Engineer: The target is the DUF3168 domain-containing protein from Jeotgalibacillus proteolyticus.

Target sequence: MIKLRSHINSLLKTFNPRVYYQTRSASAAFPYIIYSFLPSFTEEELEVLPLDIDIWDNKTDTTEIEELASQLWKDLRQYHHIDKDMQFVIYRQSRMPELDEAETGLRRRKLTFHIRYFDRTI

Starting nanobody, numbered sequentially along the chain: QVQLQESGGGLVQPGGSLRLSCAASGSISDIQAMGWYRQVPGKERELVATINNDGFELFADSARGRFTISRGNAKNTVYLQMNNLKPEDTAVYYCWSTDDSDYGEETWGQGTQVTVSS

This is the structural model for those sequences.
């Protein structure tokens, strides 16, 4: 899991410099990406790990985060990684284009992917 | 700290090519990704191309198919090969790097001007 998290962090940093696991730093600049894993499950005897990606911004013009979300949606599709420890493929699951928070003025775009994961050390 | 030094900008005719280079120094073992952004006066910086330590390459749609990105053998240098240049590619090109910190630390070069004009 730590190796998978490290790879996902490195991958997401090609899209945006501010990438956080689960929670942002108190001084995080906008826009930023938060990613997290949900509990894994088995589908057709393969481990599936849901990946949630949230993009946050504070600008009323949402063009930047919409373009970022579109880039992630397009370029993470069927991303494949293999090394001696693990193999995984990322599949698109869903996106929610408008999750803005009126009281805070924050703008949010949420993407969900499934990681089909194989631990090669077992 | 990381320091970035760009080179290779200049004036070129439409359809021409340029190769940008960026050398990193300092705490280079902390670098997780490097790449290039560009800025036209009056607009925000925009991503052109990035590459991470695993070799994953990301391109803006405007660069896809015309530009290539690569890293040098020591992984402290990044190159941007720009082919079939168009007037809309005119901008200041900035080398960029980021590390594995939770704060999203990033470093920028000073910029190199690319001008595509007849």
């Amino acid at each position: 899991m730590i190796k998978l998290r490290s790879h996902i962090n490195s991958l997401l940093k090609t899209f945006n410099p501010r990438v956080y696991y689960q929670t942002r730093s108190a001084s995080a600049a906008f826009p930023y990406i938060i990613y997290s894993f949900l509990p894994s499950f088995t589908e057709e005897e393969l481990e599936v790990l849901p990946l949630d990606i949230d993009i946050w911004d504070n600008k009323t013009d949402t063009t930047e985060i919409e373009e970022l979300a579109s880039q992630l949606w397009k370029d993470l599709r069927q991303y494949h990684h293999i090394d001696k420890d693990m193999q995984f493929v990322i599949y698109r699951q869903s996106r929610m284009p408008e999750l803005d928070e009126a009281e805070t003025g924050l703008r949010r775009r949420k993407l969900t992917f499934h990681i089909r994961y194989f631990d090669r050390t077992i | 700290q990381v320091q970035l030094q760009e080179s290779g900008g200049g004036l070129v005719q439409p359809g021409g090519s340029l190769r940008l280079s960026c050398a990193a120094s300092g705490s280079i073992s902390d670098i997780q990704a490097m790449g290039w952004y560009r800025q036209v006066p009056g607009k925000e910086r925009e991503l052109v191309a990035t590459i991470n330590n695993d070799g994953f390459e990301l391109f803006a749609d405007s660069a896809r198919g015309r530009f290539t990105i690569s890293r040098g053998n020591a992984k402290n240098t990044v190159y941007l090969q720009m082919n079939n240049l168009k007037p809309e590619d005119t901008a200041v090109y900035y080398c960029w790097s980021t590390d594995d910190s939770d704060y999203g630390e990033e470093t920028w070069g000073q910029g190199t001007q690319v001008t595509v004009s007849s």

Analyst: All structures and binding outcomes here are computed predictions, not experimental measurements.

Engineer: The first step is D54->Y in the binder's CDR2. Does it improve binding over the starting design?

Analyst: No, predicted binding declines sharply. D54 hydrogen-bonds to H7 on a target helix, while the tyrosine variant has no reliable bound pose. Replacing a short, charged acceptor with a bulky ring probably disrupts that pairing. The starting sequence remains our working design.

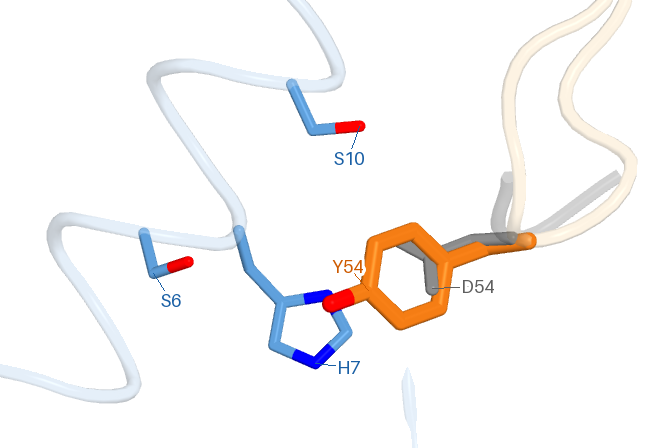
D54->Y laid onto the starting pose near target S6, H7 and S10, with the old side chain gray, the new one orange and target residues blue. Here and below, any dashes link polar atoms that lie close in one sampled model; some don't hold up in repeat predictions, and the text doesn't count them.

Engineer: Does N53->D, also in CDR2, outperform the working design?

Analyst: No, they are predicted to perform alike. N53 only grazes target S10, and aspartate makes no lasting contact. Elsewhere, binder Q32 gains a hydrogen bond to target S10, and binder D54 bonds to and rests against target Y79. However, binder N52 loses its bond to the target S10 backbone, and binder D61 and R64 lose salt bridges to target K74 and D75. These changes may cancel out. We keep N53.

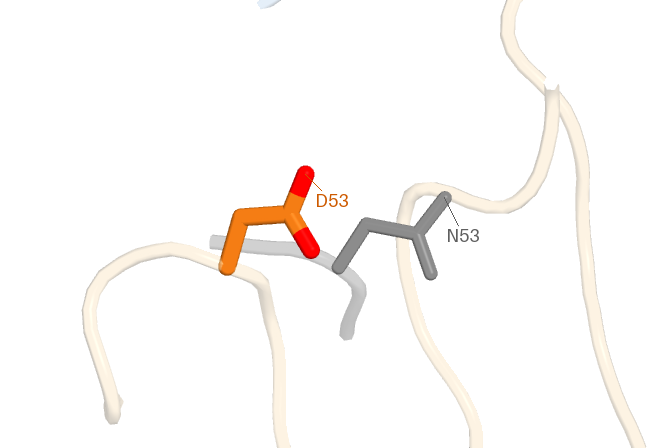
N53->D, with no target residue close enough to draw.

Engineer: Where does D54->N stand relative to the working design?

Analyst: Far behind it in predicted binding. The hydrogen bond to target H7 gives way to an uncertain pose. Asparagine is nearly the size of aspartate and can still form hydrogen bonds, so bulk alone cannot explain both substitutions here. The negatively charged carboxylate itself seems to matter.

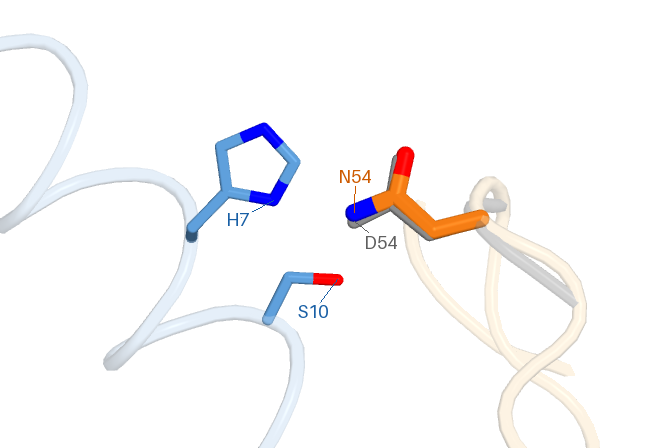
D54->N placed on the earlier pose beside target H7 and S10.

Engineer: Does T50->I in CDR2 improve binding?

Analyst: No, binding is predicted to decline. T50 lies against target T14 and hydrogen-bonds to its backbone, whereas the mutant cannot be placed with confidence. Isoleucine retains threonine's branching but is larger and has no hydroxyl, so it plausibly leaves that backbone group without a partner.

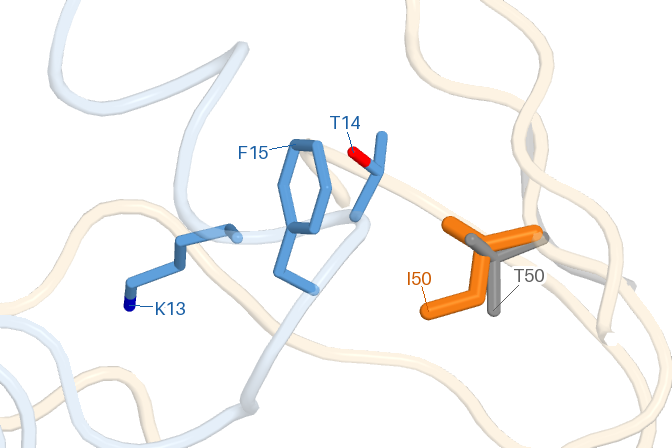
T50->I overlaid on the earlier pose near target K13, T14 and F15.

Engineer: Does F59->S, further along CDR2, outperform the working design?

Analyst: No, it is predicted to underperform. Binder F59 only brushes target Q71, yet with serine the model settles on no dependable pose. Such a faint contact doesn't explain the loss. The ring may instead support the nanobody's own structure.

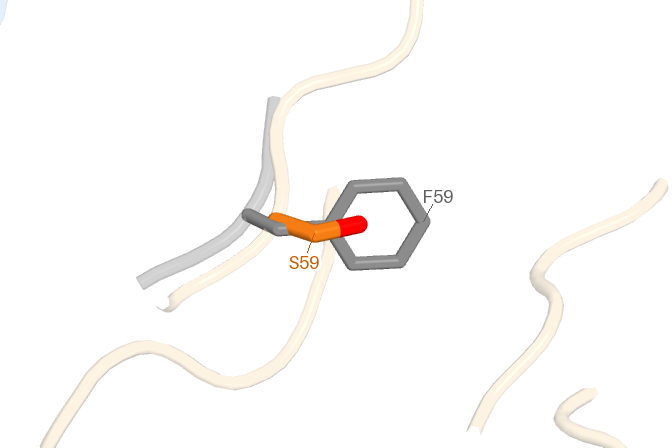
F59->S, with no target residue within drawing range.

Engineer: Moving to CDR3, where does G104->E stand?

Analyst: Behind the working design in the prediction. G104 is in marginal contact with target K13, P17 and R18, and glutamate leaves the binding arrangement unresolved. An acid might seem well suited to those basic neighbours, but the loop may need glycine's small size or backbone freedom more.

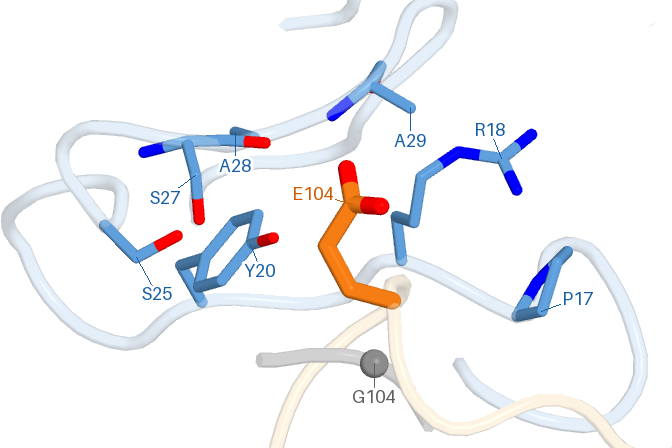
G104->E set on the earlier pose, with target residues including P17, R18 and Y20.

Engineer: Does F56->Y in CDR2 improve binding?

Analyst: No, computed binding weakens. F56 nestles among target L11, T14 and F15 on a helix and Y79 on a strand. The tyrosine variant has no trustworthy pose. It adds only a hydroxyl, but this largely hydrophobic patch may offer that group neither room nor a bonding partner.

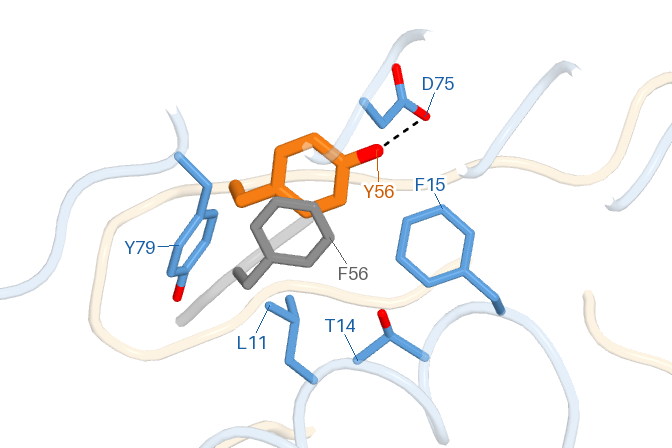
F56->Y among target L11, T14, F15, D75 and Y79.

Engineer: Does I51->L, in the same loop, outperform the working design?

Analyst: No, it is expected to underperform. I51 hardly reaches target T14, and the leucine variant's placement is uncertain. The contacts give little explanation. Moving the side chain's branch point might disturb packing inside the nanobody, shifting its neighbours T50 and N52, which both engage target T14.

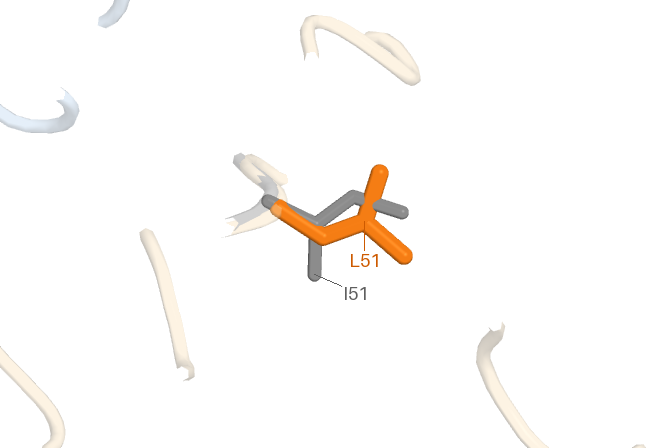
I51->L laid onto the earlier pose, with no target residue near enough to show.

Engineer: Where does Q32->V in CDR1 stand?

Analyst: Far ahead of the working design in predicted binding. Q32 hydrogen-bonds to target N9 and leans on target S10. Valine gives up the bond and sits against both S10 and K13. In CDR3, binder D102 gains contact with target Y20, while binder Y103 leaves target S25. A compact, nonpolar side chain may fit this helix face better than a long, flexible amide, since even lysine offers a hydrocarbon stem to pack against. V32 joins the working design.

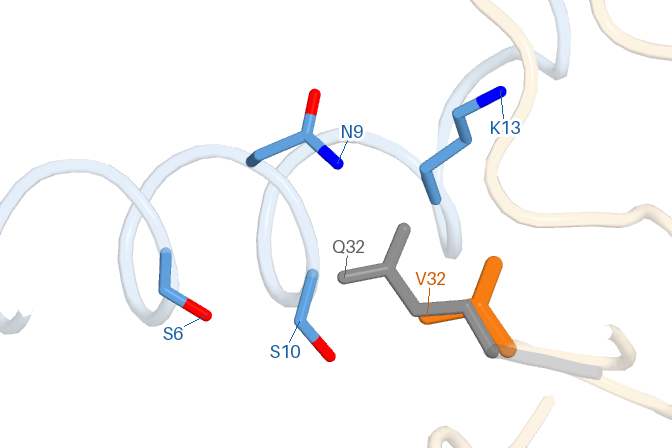
Q32->V beside target S6, N9, S10 and K13.

Engineer: With V32 in place, does D54->Y improve binding?

Analyst: No, predicted binding again falls steeply. D54 now hydrogen-bonds to both target H7 and S10, and tyrosine once more yields no credible pose. The CDR1 change apparently does nothing to relax the preference for a small acid here.

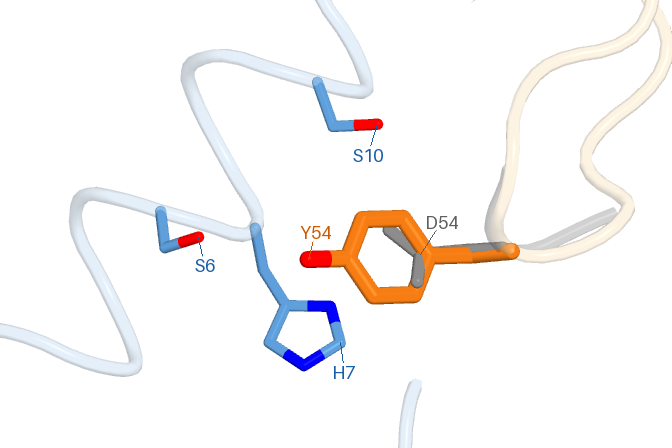
D54->Y superimposed on the V32 design's pose near target S6, H7 and S10.

Engineer: Does E106->V in CDR3 outperform the working design?

Analyst: No, it is predicted to underperform by a wide margin. E106 lies against P17 and forms a salt bridge with R18, both in a target loop. With valine, no convincing complex emerges. Valine could in principle pack against proline, but it lacks the reach and charge to pair with arginine, which is a likely cost.

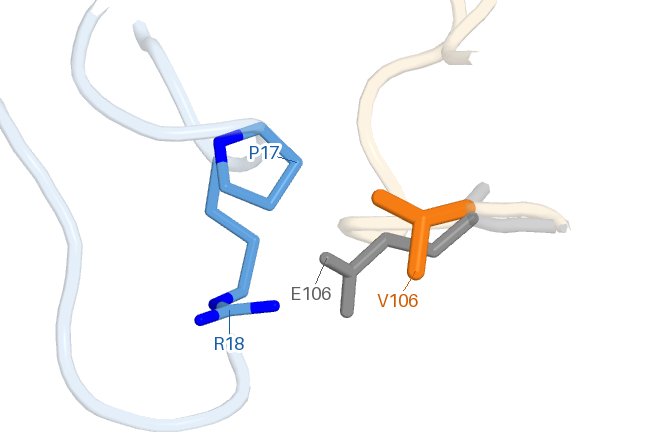
E106->V placed on the earlier pose next to target P17 and R18.

Engineer: Where does the binder mutation F59->N stand?

Analyst: Far behind, according to the prediction. In the working design, F59 has a backbone hydrogen bond to target Q71, while the mutant's pose is unreliable. Asparagine has the same backbone groups, so that contact doesn't directly explain the drop. Together with serine, it suggests that a large hydrophobic side chain helps hold this stretch in position.

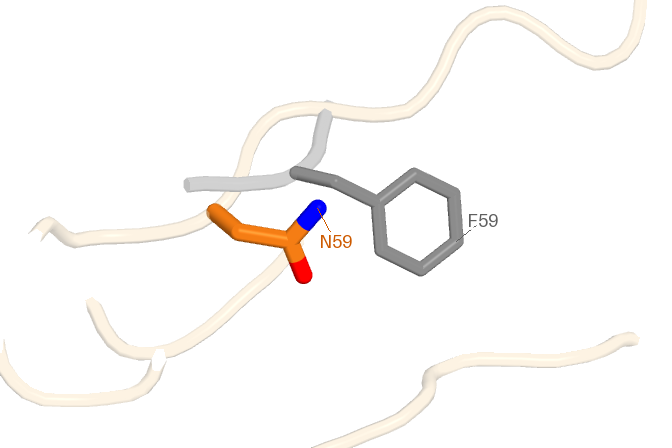
F59->N, with no target residue close enough to appear.

Engineer: Does F56->Y improve binding now that the binder carries V32?

Analyst: No, the predicted decline is large this time. F56 still fills the patch formed by target L11, T14, F15 and Y79, and tyrosine again leaves the pose in doubt. Seeing this in two backgrounds strengthens the inference that the site accommodates the extra hydroxyl poorly.

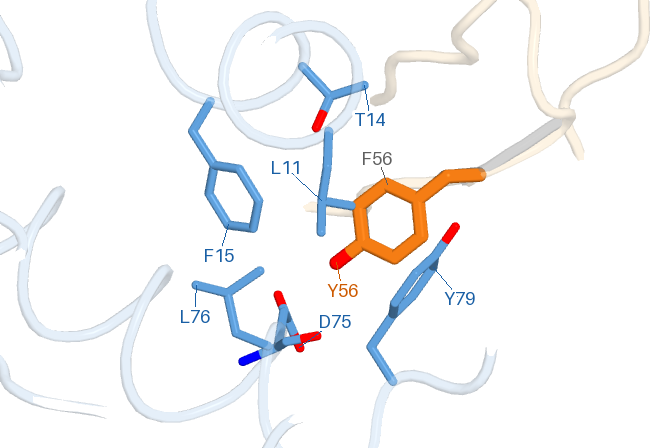
F56->Y overlaid on the V32 design's pose among target L11, T14, F15, D75, L76 and Y79.

Engineer: Does Y103->P in CDR3 outperform the working design?

Analyst: Yes, it is predicted to outperform it. Y103 by now only skims target P17, R18 and Y20, whereas proline presses against R18 and Y20. Binder G104 gains a backbone-to-backbone hydrogen bond with target P17, and binder F56 picks up contact with target D75, although binder V32 loses its packing on target S10. Proline restricts the backbone, so it may hold CDR3 in a shape that matches the target's loop and adjoining strand. We carry P103 forward with V32.

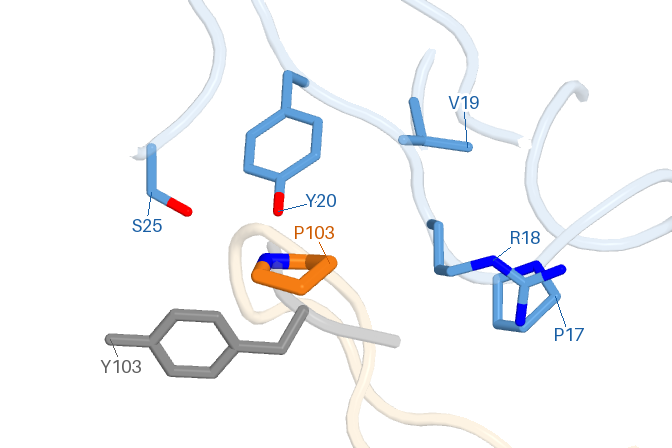
Y103->P near target P17, R18, V19, Y20 and S25.

Engineer: Where does F56->W stand against this working design?

Analyst: Far behind it in computed binding. F56 contacts target L11, T14, F15, D75 and Y79, but tryptophan produces no well-defined pose. Being aromatic is apparently not enough. Like tyrosine, tryptophan adds both bulk and a polar group to a site that seems closely fitted to phenylalanine.

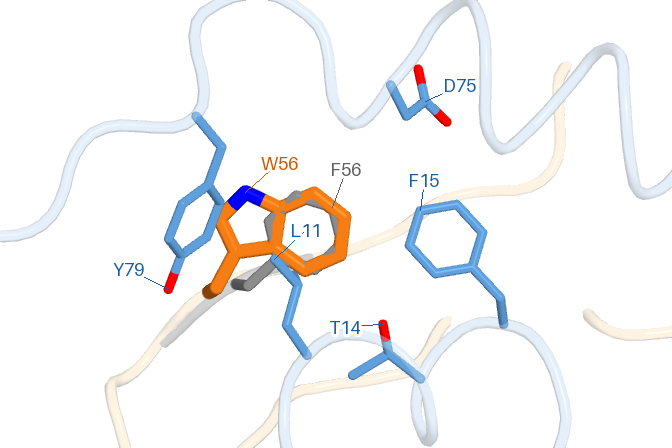
F56->W surrounded by target L11, T14, F15, D75 and Y79.

Engineer: Does D100->V in CDR3 improve binding?

Analyst: No, predicted binding drops heavily. D100 has only glancing contact with target N9 and K13, and the valine variant finds no secure placement. Those contacts don't account for so large an effect. Aspartate may be attracted to the lysine from a distance, or may shape the turn from which binder D99 and S101 hydrogen-bond to it.

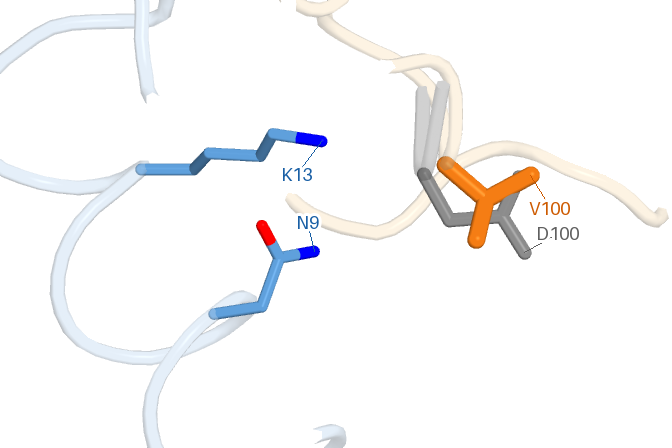
D100->V set on the earlier pose near target N9 and K13.

Engineer: Does F56->D outperform the working design?

Analyst: No, it is expected to underperform severely. The ring's contacts with target L11, T14, F15, D75 and Y79 give way to an undetermined pose. Aspartate would cover little of the hydrophobic surface and put a negative charge near target D75. With tyrosine and tryptophan, this points to a need for a fully nonpolar side chain of phenylalanine's size.

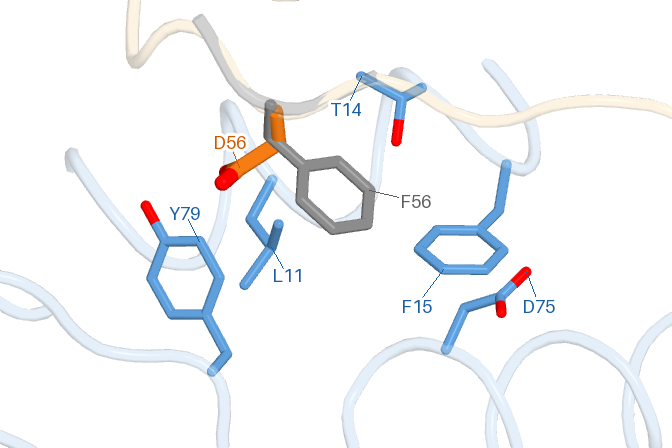
D56 from F56->D laid onto the earlier pose among target L11, T14, F15, D75 and Y79.

Engineer: Where does G104->S stand?

Analyst: Far behind the working design in the prediction. G104 now makes its backbone hydrogen bond with target P17, and the serine variant cannot be positioned reliably. Since small, neutral serine and larger, charged glutamate both fare worse, the likely problem is having a side chain at all, through crowding or a restricted backbone.

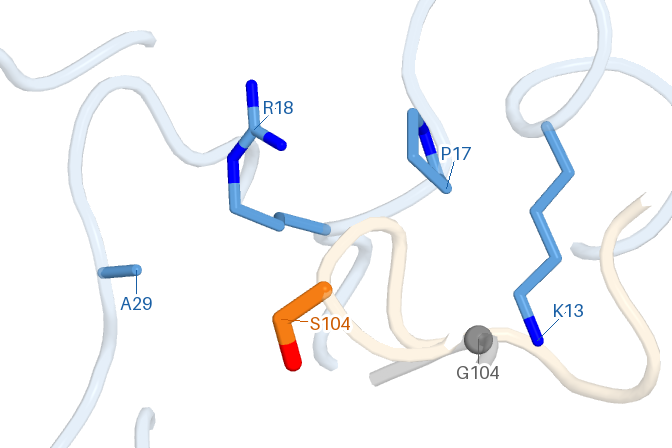
G104->S placed on the earlier pose near target K13, P17, R18 and A29.

Engineer: Does A33->V in CDR1 improve binding?

Analyst: Yes, predicted binding improves. A33 scarcely reaches target K13 and T14, while valine sits against both. Its two extra methyl groups probably fill spare room along the helix. That appears to outweigh two losses: binder V32 no longer packs against target K13, and binder N52 gives up its hydrogen bond to the target S10 backbone. V33 enters the working design.

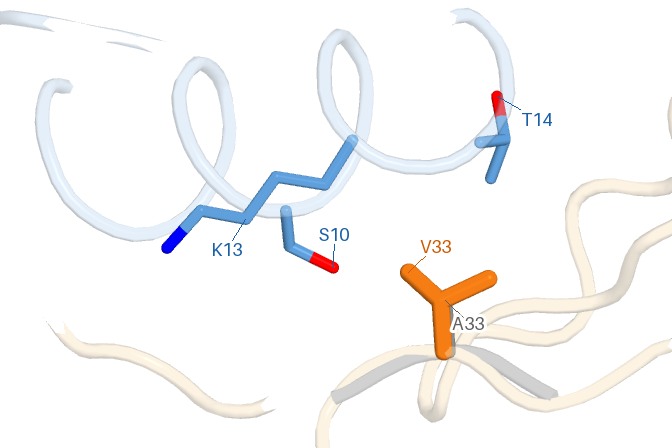
A33->V beside target S10, K13 and T14.

Engineer: Which design is best overall?

Analyst: The one combining Q32->V, Y103->P and A33->V. It is predicted to bind far better than the starting nanobody, and its interface is modelled with confidence.

Final sequence: QVQLQESGGGLVQPGGSLRLSCAASGSISDIVVMGWYRQVPGKERELVATINNDGFELFADSARGRFTISRGNAKNTVYLQMNNLKPEDTAVYYCWSTDDSDPGEETWGQGTQVTVSS

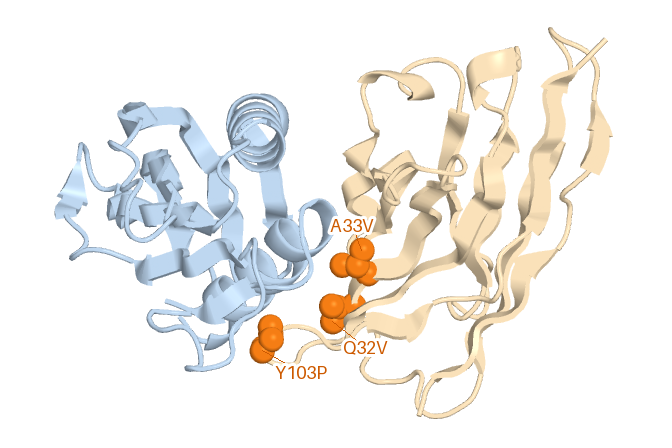
The whole final complex, with the target pale blue, the binder pale orange and the side chains that differ from the start as orange spheres.

Engineer: What does this target want from a binder?

Analyst: Along the target helix from H7 to F15, the predictions favor a close fit with a few specific polar partners. In the binder, that means aspartate at 54 for target H7, threonine at 50 for the target T14 backbone, and phenylalanine at 56 for the patch around target L11, F15 and Y79. Compact valines are favored at binder 32 and 33, though only V33 keeps steady target contact in the final model. Binder N52, L58, D61 and R64 extend the interface, the last two through salt bridges to target K74 and D75, but no step tests them.

Across target P17 to Y20, the predictions favor proline at binder 103 followed by glycine at 104. They also prefer the acids at binder 100 and 106 to valine, even though E106 keeps only its packing on target P17 in the final model.

They argue against neutralizing binder D54, enlarging F56 or making it polar, removing the hydroxyl of T50, or giving G104 a side chain. Binder I51 and F59 also appear worth keeping despite their sparse contacts. The predicted gains come from compact, nonpolar side chains placed where the original residue is loosely fitted or makes a dispensable bond.